The target is a TonB C-terminal domain-containing protein from Betaproteobacteria. Its binding site is a set of largely hydrophobic strands, bordered by loops that mix nonpolar, polar and charged side chains.

Target sequence: MESRKDGARHIYERNSARIYKGQLPPLMHAVGVLQVEVDSRGNVRNVNWMRAPSHVPDVMREIERTVRAAAPFPAPVRMGGVTYTDVWLWDKSGNFQLDTLTEGQRSK

The starting design is a helical minibinder of 80 residues: SRELIKLQNIMVRQAAKVMYKYPNSKDPELNRLLDELEKAVAKGQVRRAIRVGIKLVLKYGDPKSRRIARRAAREYKALQ

Folding the sequences together gives this model.
Amino acid sequence: MESRKDGARHIYERNSARIYKGQLPPLMHAVGVLQVEVDSRGNVRNVNWMRAPSHVPDVMREIERTVRAAAPFPAPVRMGGVTYTDVWLWDKSGNFQLDTLTEGQRSK
Amino acid sequence: SRELIKLQNIMVRQAAKVMYKYPNSKDPELNRLLDELEKAVAKGQVRRAIRVGIKLVLKYGDPKSRRIARRAAREYKALQ
Repeated sequence: MESRKDGARHIYERNSARIYKGQLPPLMHAVGVLQVEVDSRGNVRNVNWMRAPSHVPDVMREIERTVRAAAPFPAPVRMGGVTYTDVWLWDKSGNFQLDTLTEGQRSK
Repeated sequence: SRELIKLQNIMVRQAAKVMYKYPNSKDPELNRLLDELEKAVAKGQVRRAIRVGIKLVLKYGDPKSRRIARRAAREYKALQ
């Protein structure tokens, strides 16, 4: 099941101007692991940090804002909701990558 | 340097797998190492982030992640 990638691709589609498109970010600024709980309609039910980038609270707030602004998310018909979990890699320019999509690029 | 930034990114990604595996851990050494990594990244301390990431992943990572950390340690040493 590719449900993790569905959430990440959705965020990328809505934020394409802010995605770091080259190789790995030249100067990483923040890393965090975030859960996004999505209901059956695609609304954001909850945003939970599994590991917050607590040393950079402005980035923390900006990631939360980015996620909520991306609603509605894809909602699996049969599941009643979904939790998307990803690693956020944020550079000093305010661009980001989601590890789910970057990790897949190395598979070959 | 690009090589050091690549090593940092590799180690940050492996450390994120540890974060993912142990959410809400009460292990003080794990929490200390994660905090030091996050601080080093926030401050742009690339060499420190690599060193802390290697230590963290060697202690807490799965076998695949530990192999990656051992390779990163060799590459880091070669760059010094």

All structures and outcomes here are computational predictions, not measurements. Each round makes substitutions in the running best binder, and they are carried forward only where stated.

Problem: Binder Tyr20 rests on target Val33 and Thr85, and binder Glu38 forms a salt bridge with target Arg51. What do Tyr20Gln and Glu38Tyr do?

Solution: The modelled interaction gets much weaker. Gln20 hydrogen-bonds to target Arg4 and touches Val87, while Tyr38 meets target Val31. Lost aromatic packing at 20 and added bulk at 38 may both contribute.

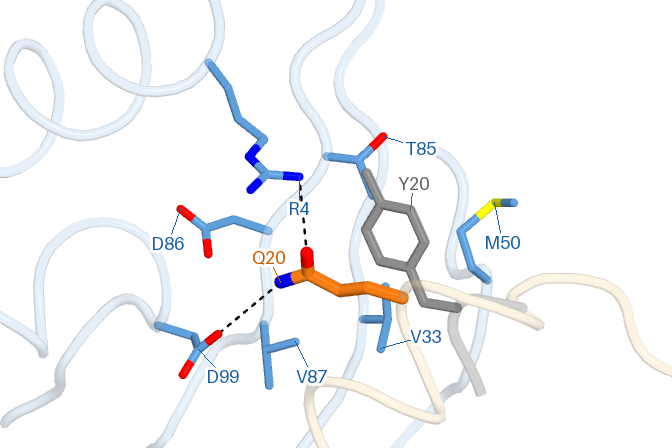
Tyr20Gln near target Arg4, Val33, Thr85 and Val87, with the old side chain gray, the new one orange and target residues blue. Only one of the repeated predictions is pictured each time, with dashes for its possible hydrogen bonds; the text goes by what most predictions agree on, which may be fewer bonds.

Problem: In the first helix, binder Lys6 has no lasting contact, while Arg13 hydrogen-bonds to target Gln97 and pairs with Asp99. How do Lys6Arg and Arg13Gln fare?

Solution: Computed binding goes up, and both are kept. Arg6 lies against target Leu24 and Lys108, and Gln13 against target Gln105. Binder Lys17 takes over the salt bridge to target Asp99, which may make Arg13 dispensable.

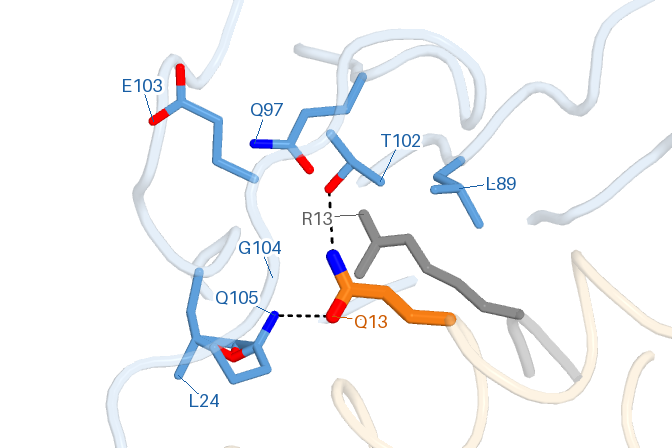
Arg13Gln near target Leu24, Gln97 and Gln105.

Problem: Binder Asn9 hydrogen-bonds to the backbone of target Pro25 and touches Met28, and binder Val41 sits on target Met28 and His29. What follows from Asn9His and Val41Arg?

Solution: The pair falls far behind in the prediction, with no reliable bound arrangement. Larger side chains may not fit against this stretch of the target.

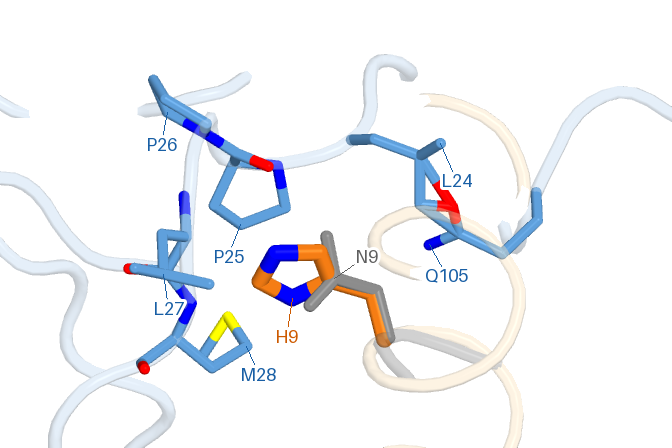
Asn9His, overlaid on the earlier design's pose, near target Pro25 and Met28.

Problem: Binder Glu38 pairs with target Arg51, and Arg71, in the binder's fourth helix, grazes target Ser107. What about Glu38Asp with Arg71Lys?

Solution: Computed binding goes down. Asp38 touches target Pro53 instead of Arg51, and Lys71 makes no lasting contact. Aspartate keeps the charge but is probably too short for the same salt bridge.

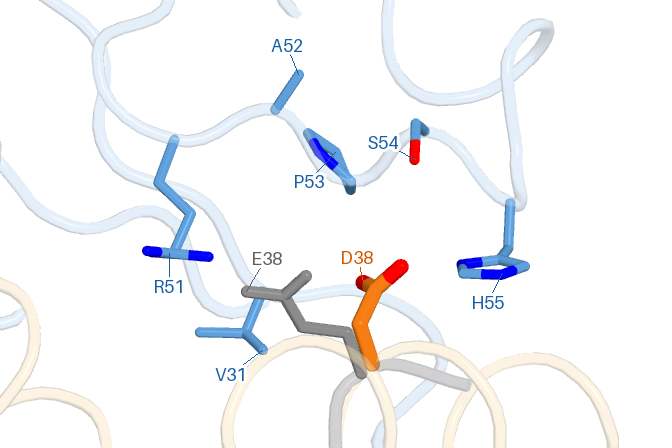
Glu38Asp near target Arg51 and Pro53.

Problem: Binder Gln8 brushes target Leu27 and Met28, while binder Val41 covers target Met28 and His29. How do Gln8Lys and Val41Ala compare?

Solution: They are computed to be unfavorable. Lys8 stays peripheral, and Ala41 only skims target Met28. Reduced hydrophobic packing at 41 is the likelier cause, though it is not tested alone.

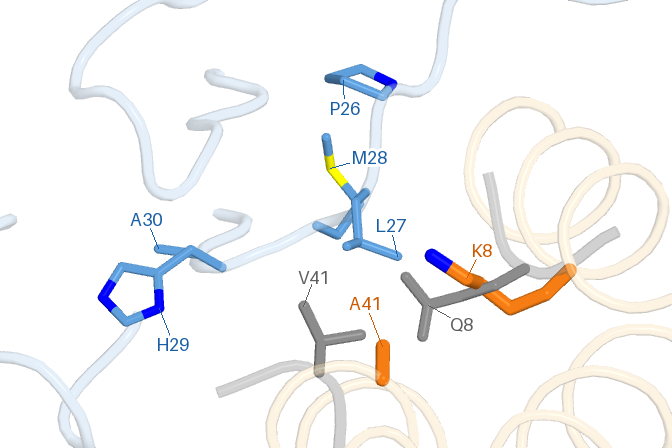
Val41Ala and Gln8Lys near target Leu27, Met28 and His29.

Problem: Binder Ile5 leans on target Leu27, and binder Glu38 pairs with target Arg51. What happens with Ile5Met and Glu38Trp?

Solution: Computed binding drops sharply, and the binder cannot be placed with confidence. Tryptophan, like tyrosine before it, may be too bulky at 38.

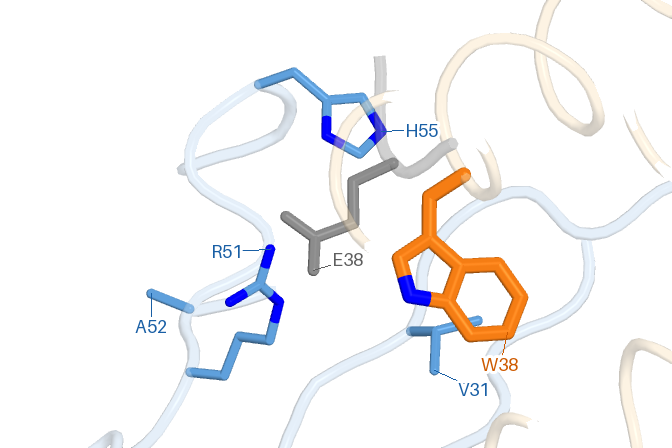
Glu38Trp near target Val31, Arg51 and His55.

Problem: Binder Ala16 nestles against target Val87 and Asp99, and binder Lys17 pairs with that aspartate. What is the effect of Ala16Tyr and Lys17Ala?

Solution: The modelled interaction gets far weaker, and no dependable complex emerges. A ring at 16 could crowd the target's surface, while alanine at 17 cannot form a salt bridge.

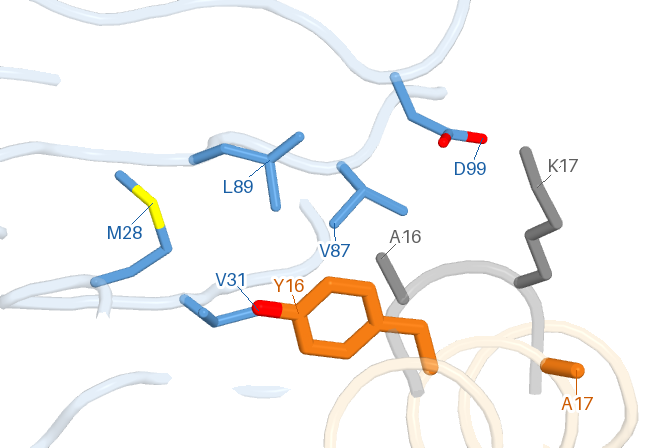
Ala16Tyr and Lys17Ala near target Val87, Leu89 and Asp99.

Problem: Ala42, in the binder's second helix, makes a backbone hydrogen bond to target His29. What does Ala42Lys do alone?

Solution: It is computed to be strongly unfavorable, leaving the binder's placement uncertain. With the backbone so close to the target, there is probably little room for a long, charged side chain.

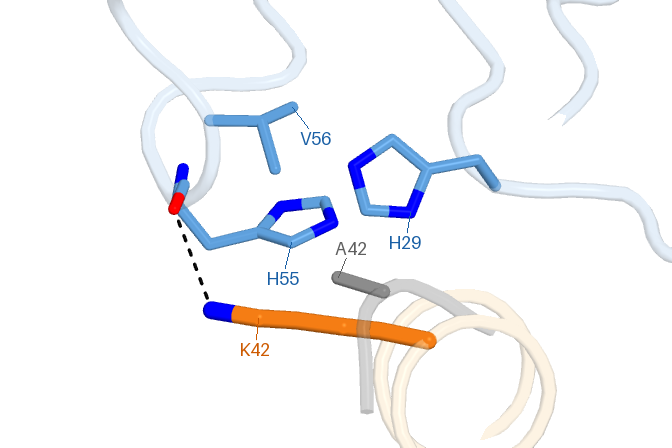
Ala42Lys near target His29, His55 and Val56.

Problem: Binder Arg6 touches target Leu24 and Lys108, and binder Tyr20 touches target Arg4, Thr85 and Val87. Where do Arg6Phe and Tyr20Glu land?

Solution: They come out behind in the prediction. Phe6 meets target Gln105 and Arg106. Glu20 gains a salt bridge to target Arg4 but sits near target Asp86 and Asp99, whose repulsion may outweigh it.

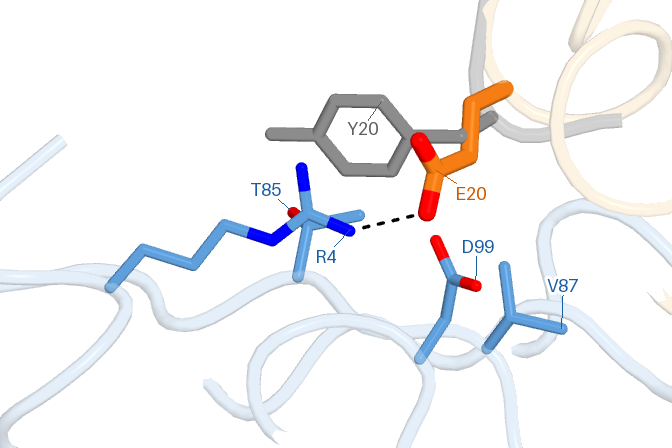
Tyr20Glu near target Arg4, Thr85 and Asp99.

Problem: Binder Gln13 rests on target Gln105, and binder Lys39 on target His55. What comes of Gln13Ser and Lys39Leu?

Solution: The modelled interaction weakens. Leu39 still reaches target His55, but Ser13 only grazes its neighbors, suggesting that serine is too short to fill this space.

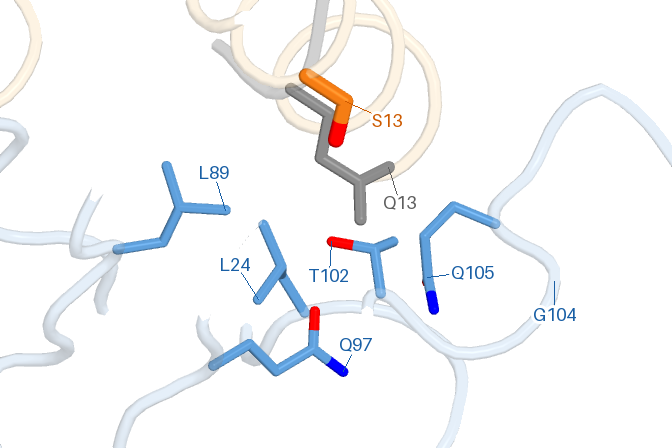
Gln13Ser near target Leu24, Thr102 and Gln105.

Problem: Binder Asn31 hydrogen-bonds to target Arg51, and the backbone of binder Ala42 to target His29. How do Asn31Asp and Ala42Arg fare?

Solution: Computed binding falls steeply, with no trustworthy pose. The result for Ala42Lys suggests that Arg42 could be enough to explain this, so the effect of Asp31 remains unknown.

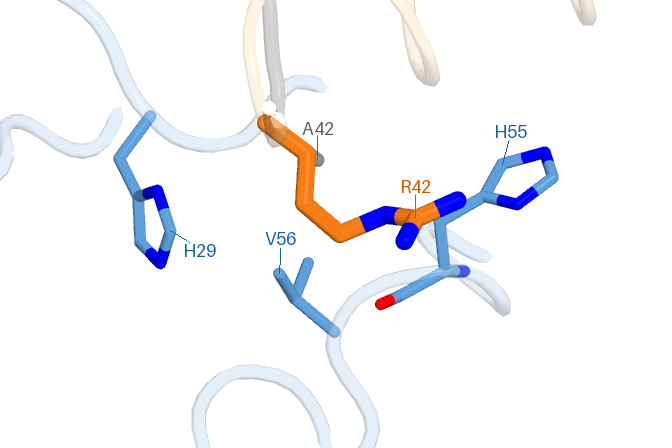
Ala42Arg, overlaid on the earlier design's pose, near target His29, His55 and Val56.

Problem: Binder Arg6 lies against target Leu24 and Lys108, and binder Glu38 pairs with target Arg51. What do Arg6Trp and Glu38Val bring?

Solution: The modelled interaction gets stronger, and both join the running best. Trp6 contacts target Gln23, and Val38 contacts target Pro53. Binder Asp35 trades its hydrogen bond to target His55 for a salt bridge with Arg51, perhaps freeing position 38 for compact nonpolar packing. Neither substitution can be credited alone.

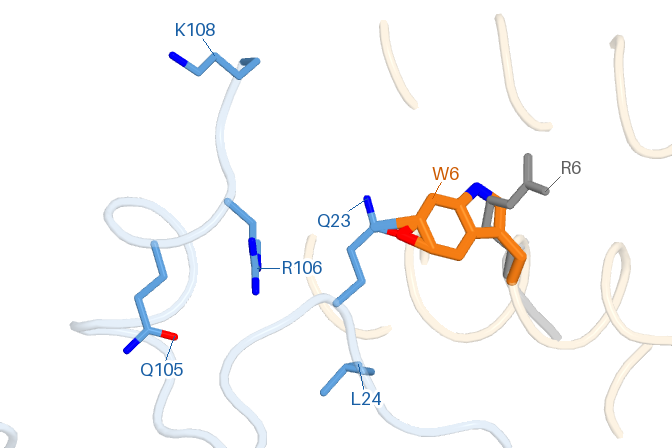
Arg6Trp near target Gln23, Leu24 and Lys108.

Problem: Binder Met19 spans target Val31, Val33 and Val87, and binder Leu34 lies along target Arg51. What happens with Met19Val and Leu34Val?

Solution: The variant comes out far behind in the prediction, and its binding geometry is unresolved. Both positions stay hydrophobic, so lost reach is a plausible cause, as is valine's lower preference for helices.

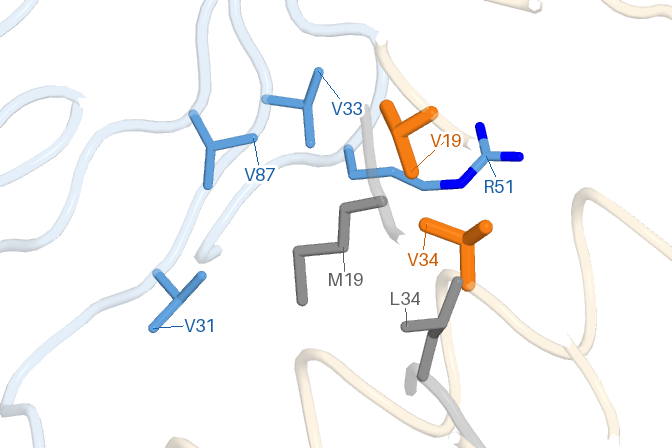
Met19Val and Leu34Val near target Val31, Val33, Arg51 and Val87.

Problem: Binder Lys39 leans on target His55. What does Lys39Asn change?

Solution: Computed binding goes down. Asn39 hardly reaches the histidine, and binder Val12 loses contact with target Val31. Lysine's long carbon chain probably supplies packing that asparagine cannot.

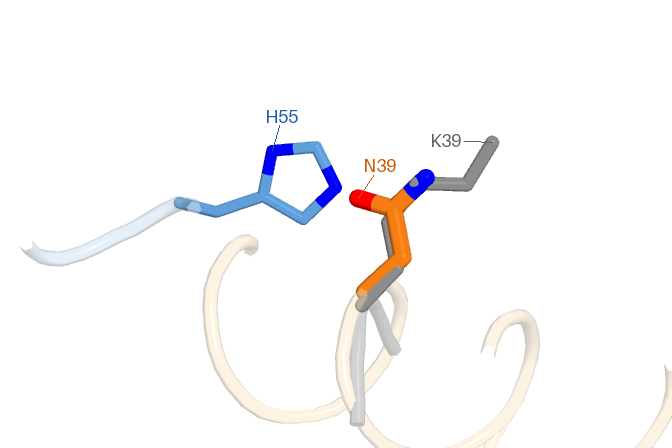
Lys39Asn beside target His55.

Problem: Binder Tyr20 sits on target Arg4 and Thr85, and Val46, in the binder's third helix, brushes target Leu27. What about Tyr20Glu with Val46Trp?

Solution: The pair is computed to be highly unfavorable. Trp46 finds no stable contact, and Glu20 again pairs with target Arg4 while lying near Asp86 and Asp99. Charge repulsion is a likely factor in both rounds containing Glu20.

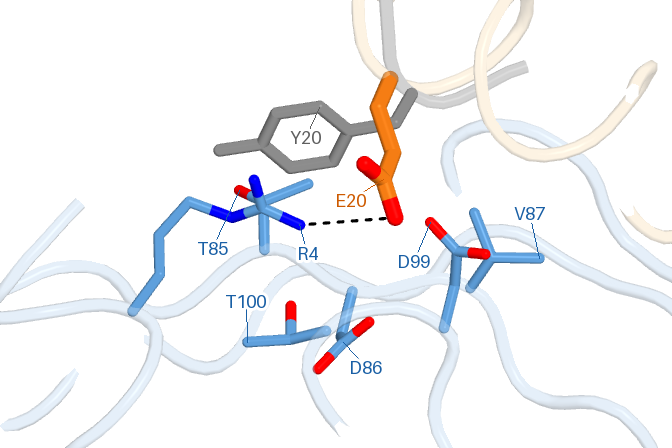
Tyr20Glu near target Arg4, Asp86 and Asp99.

Problem: Pro23, in the loop after the binder's first helix, touches target Met50. How does Pro23Lys fare?

Solution: It comes out ahead in the prediction and is carried forward. Lys23 keeps target Met50 and adds Thr85, while binder Val38 and Ala42 gain contacts with target Arg51 and Val56, respectively. Longer reach or a freer backbone may help the binder settle.

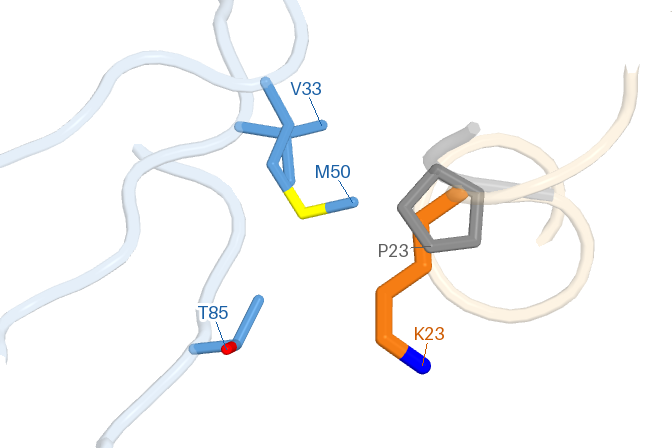
Pro23Lys near target Val33, Met50 and Thr85.

Problem: Binder Gln8 skims target Leu27 and Met28, and binder Ala42 now rests on target Val56. What follows from Gln8Leu and Ala42Ile?

Solution: The modelled interaction gets much weaker, with no convincing placement. Isoleucine is uncharged, so size may be the shared difficulty at 42, although Leu8 could contribute.

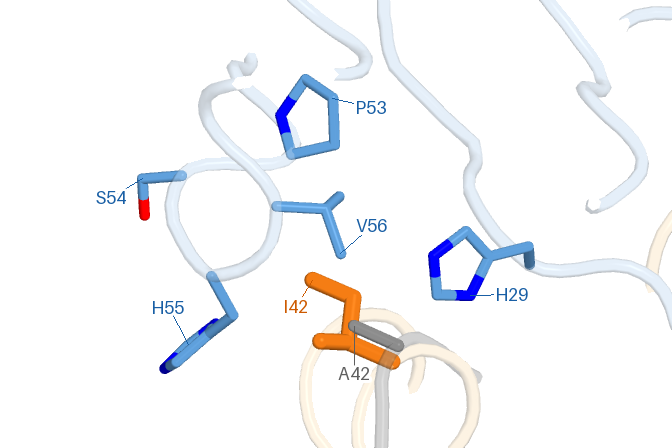
Ala42Ile, overlaid on the earlier design's pose, near target His29 and Val56.

Problem: Binder Ile5 now lies on target Pro26. What does Ile5Met do alone?

Solution: Computed binding is essentially unchanged, and Ile5 stays. Met5 shifts to target Leu27, and binder Asn9 gains a hydrogen bond to the backbone of target Met28. This tolerance, though seen in a later design, points to Glu38Trp as the trouble in the earlier pairing.

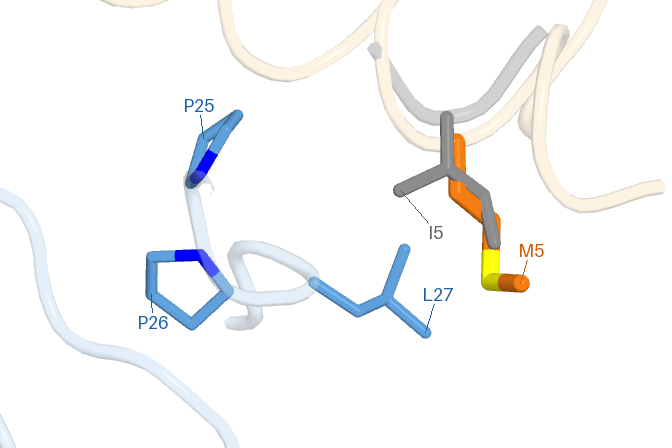
Ile5Met near target Pro25, Pro26 and Leu27.

The best design overall carries Lys6Trp, Arg13Gln, Pro23Lys and Glu38Val. It comes out far ahead of the start in the prediction, with a confidently modelled interface.

Final sequence: SRELIWLQNIMVQQAAKVMYKYKNSKDPELNRLLDELVKAVAKGQVRRAIRVGIKLVLKYGDPKSRRIARRAAREYKALQ

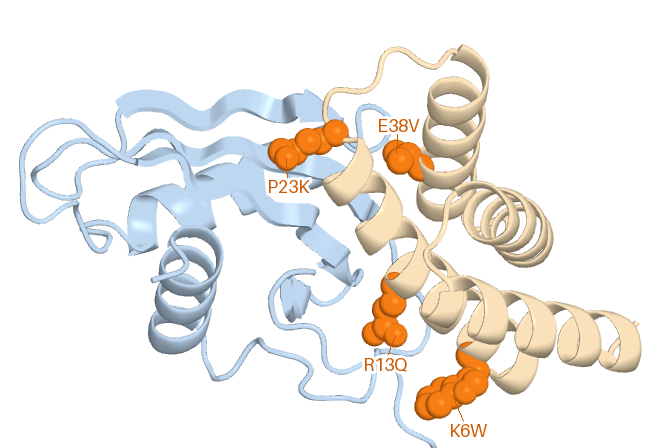
The final complex, with the target pale blue, the binder pale orange and side chains that differ from the start as orange spheres.

The predictions favor a binder whose first helix lays nonpolar side chains on the target's strands: Val12, a small Ala16 and a long Met19 together cover target Val31, Val33, Val87 and Leu89. Around them, binder Asn9 hydrogen-bonds to the backbone of target Pro25, binder Gln13 to target Gln97 and the Gln105 backbone, and binder Lys17 pairs with target Asp99. At the edges, the binder accepts isoleucine or methionine at 5, sets Trp6 against target Gln105 to Ser107 in the final model, and reaches target Thr85 with Tyr20 and Lys23.

On the second helix, the favored design surrounds target Arg51 with binder Asn31, Leu34, Asp35 and a compact Val38. It also keeps a long side chain at 39 for target His55, valine at 41 for target Met28 and His29, and alanine at 42.

The clearest predicted penalties, from single substitutions, are lysine at binder position 42 and asparagine at 39. Paired substitutions also argue against other bulky residues at 42, aromatic rings at 16 or 38, negative charge at 20, and shorter side chains at 13, 19 or 41.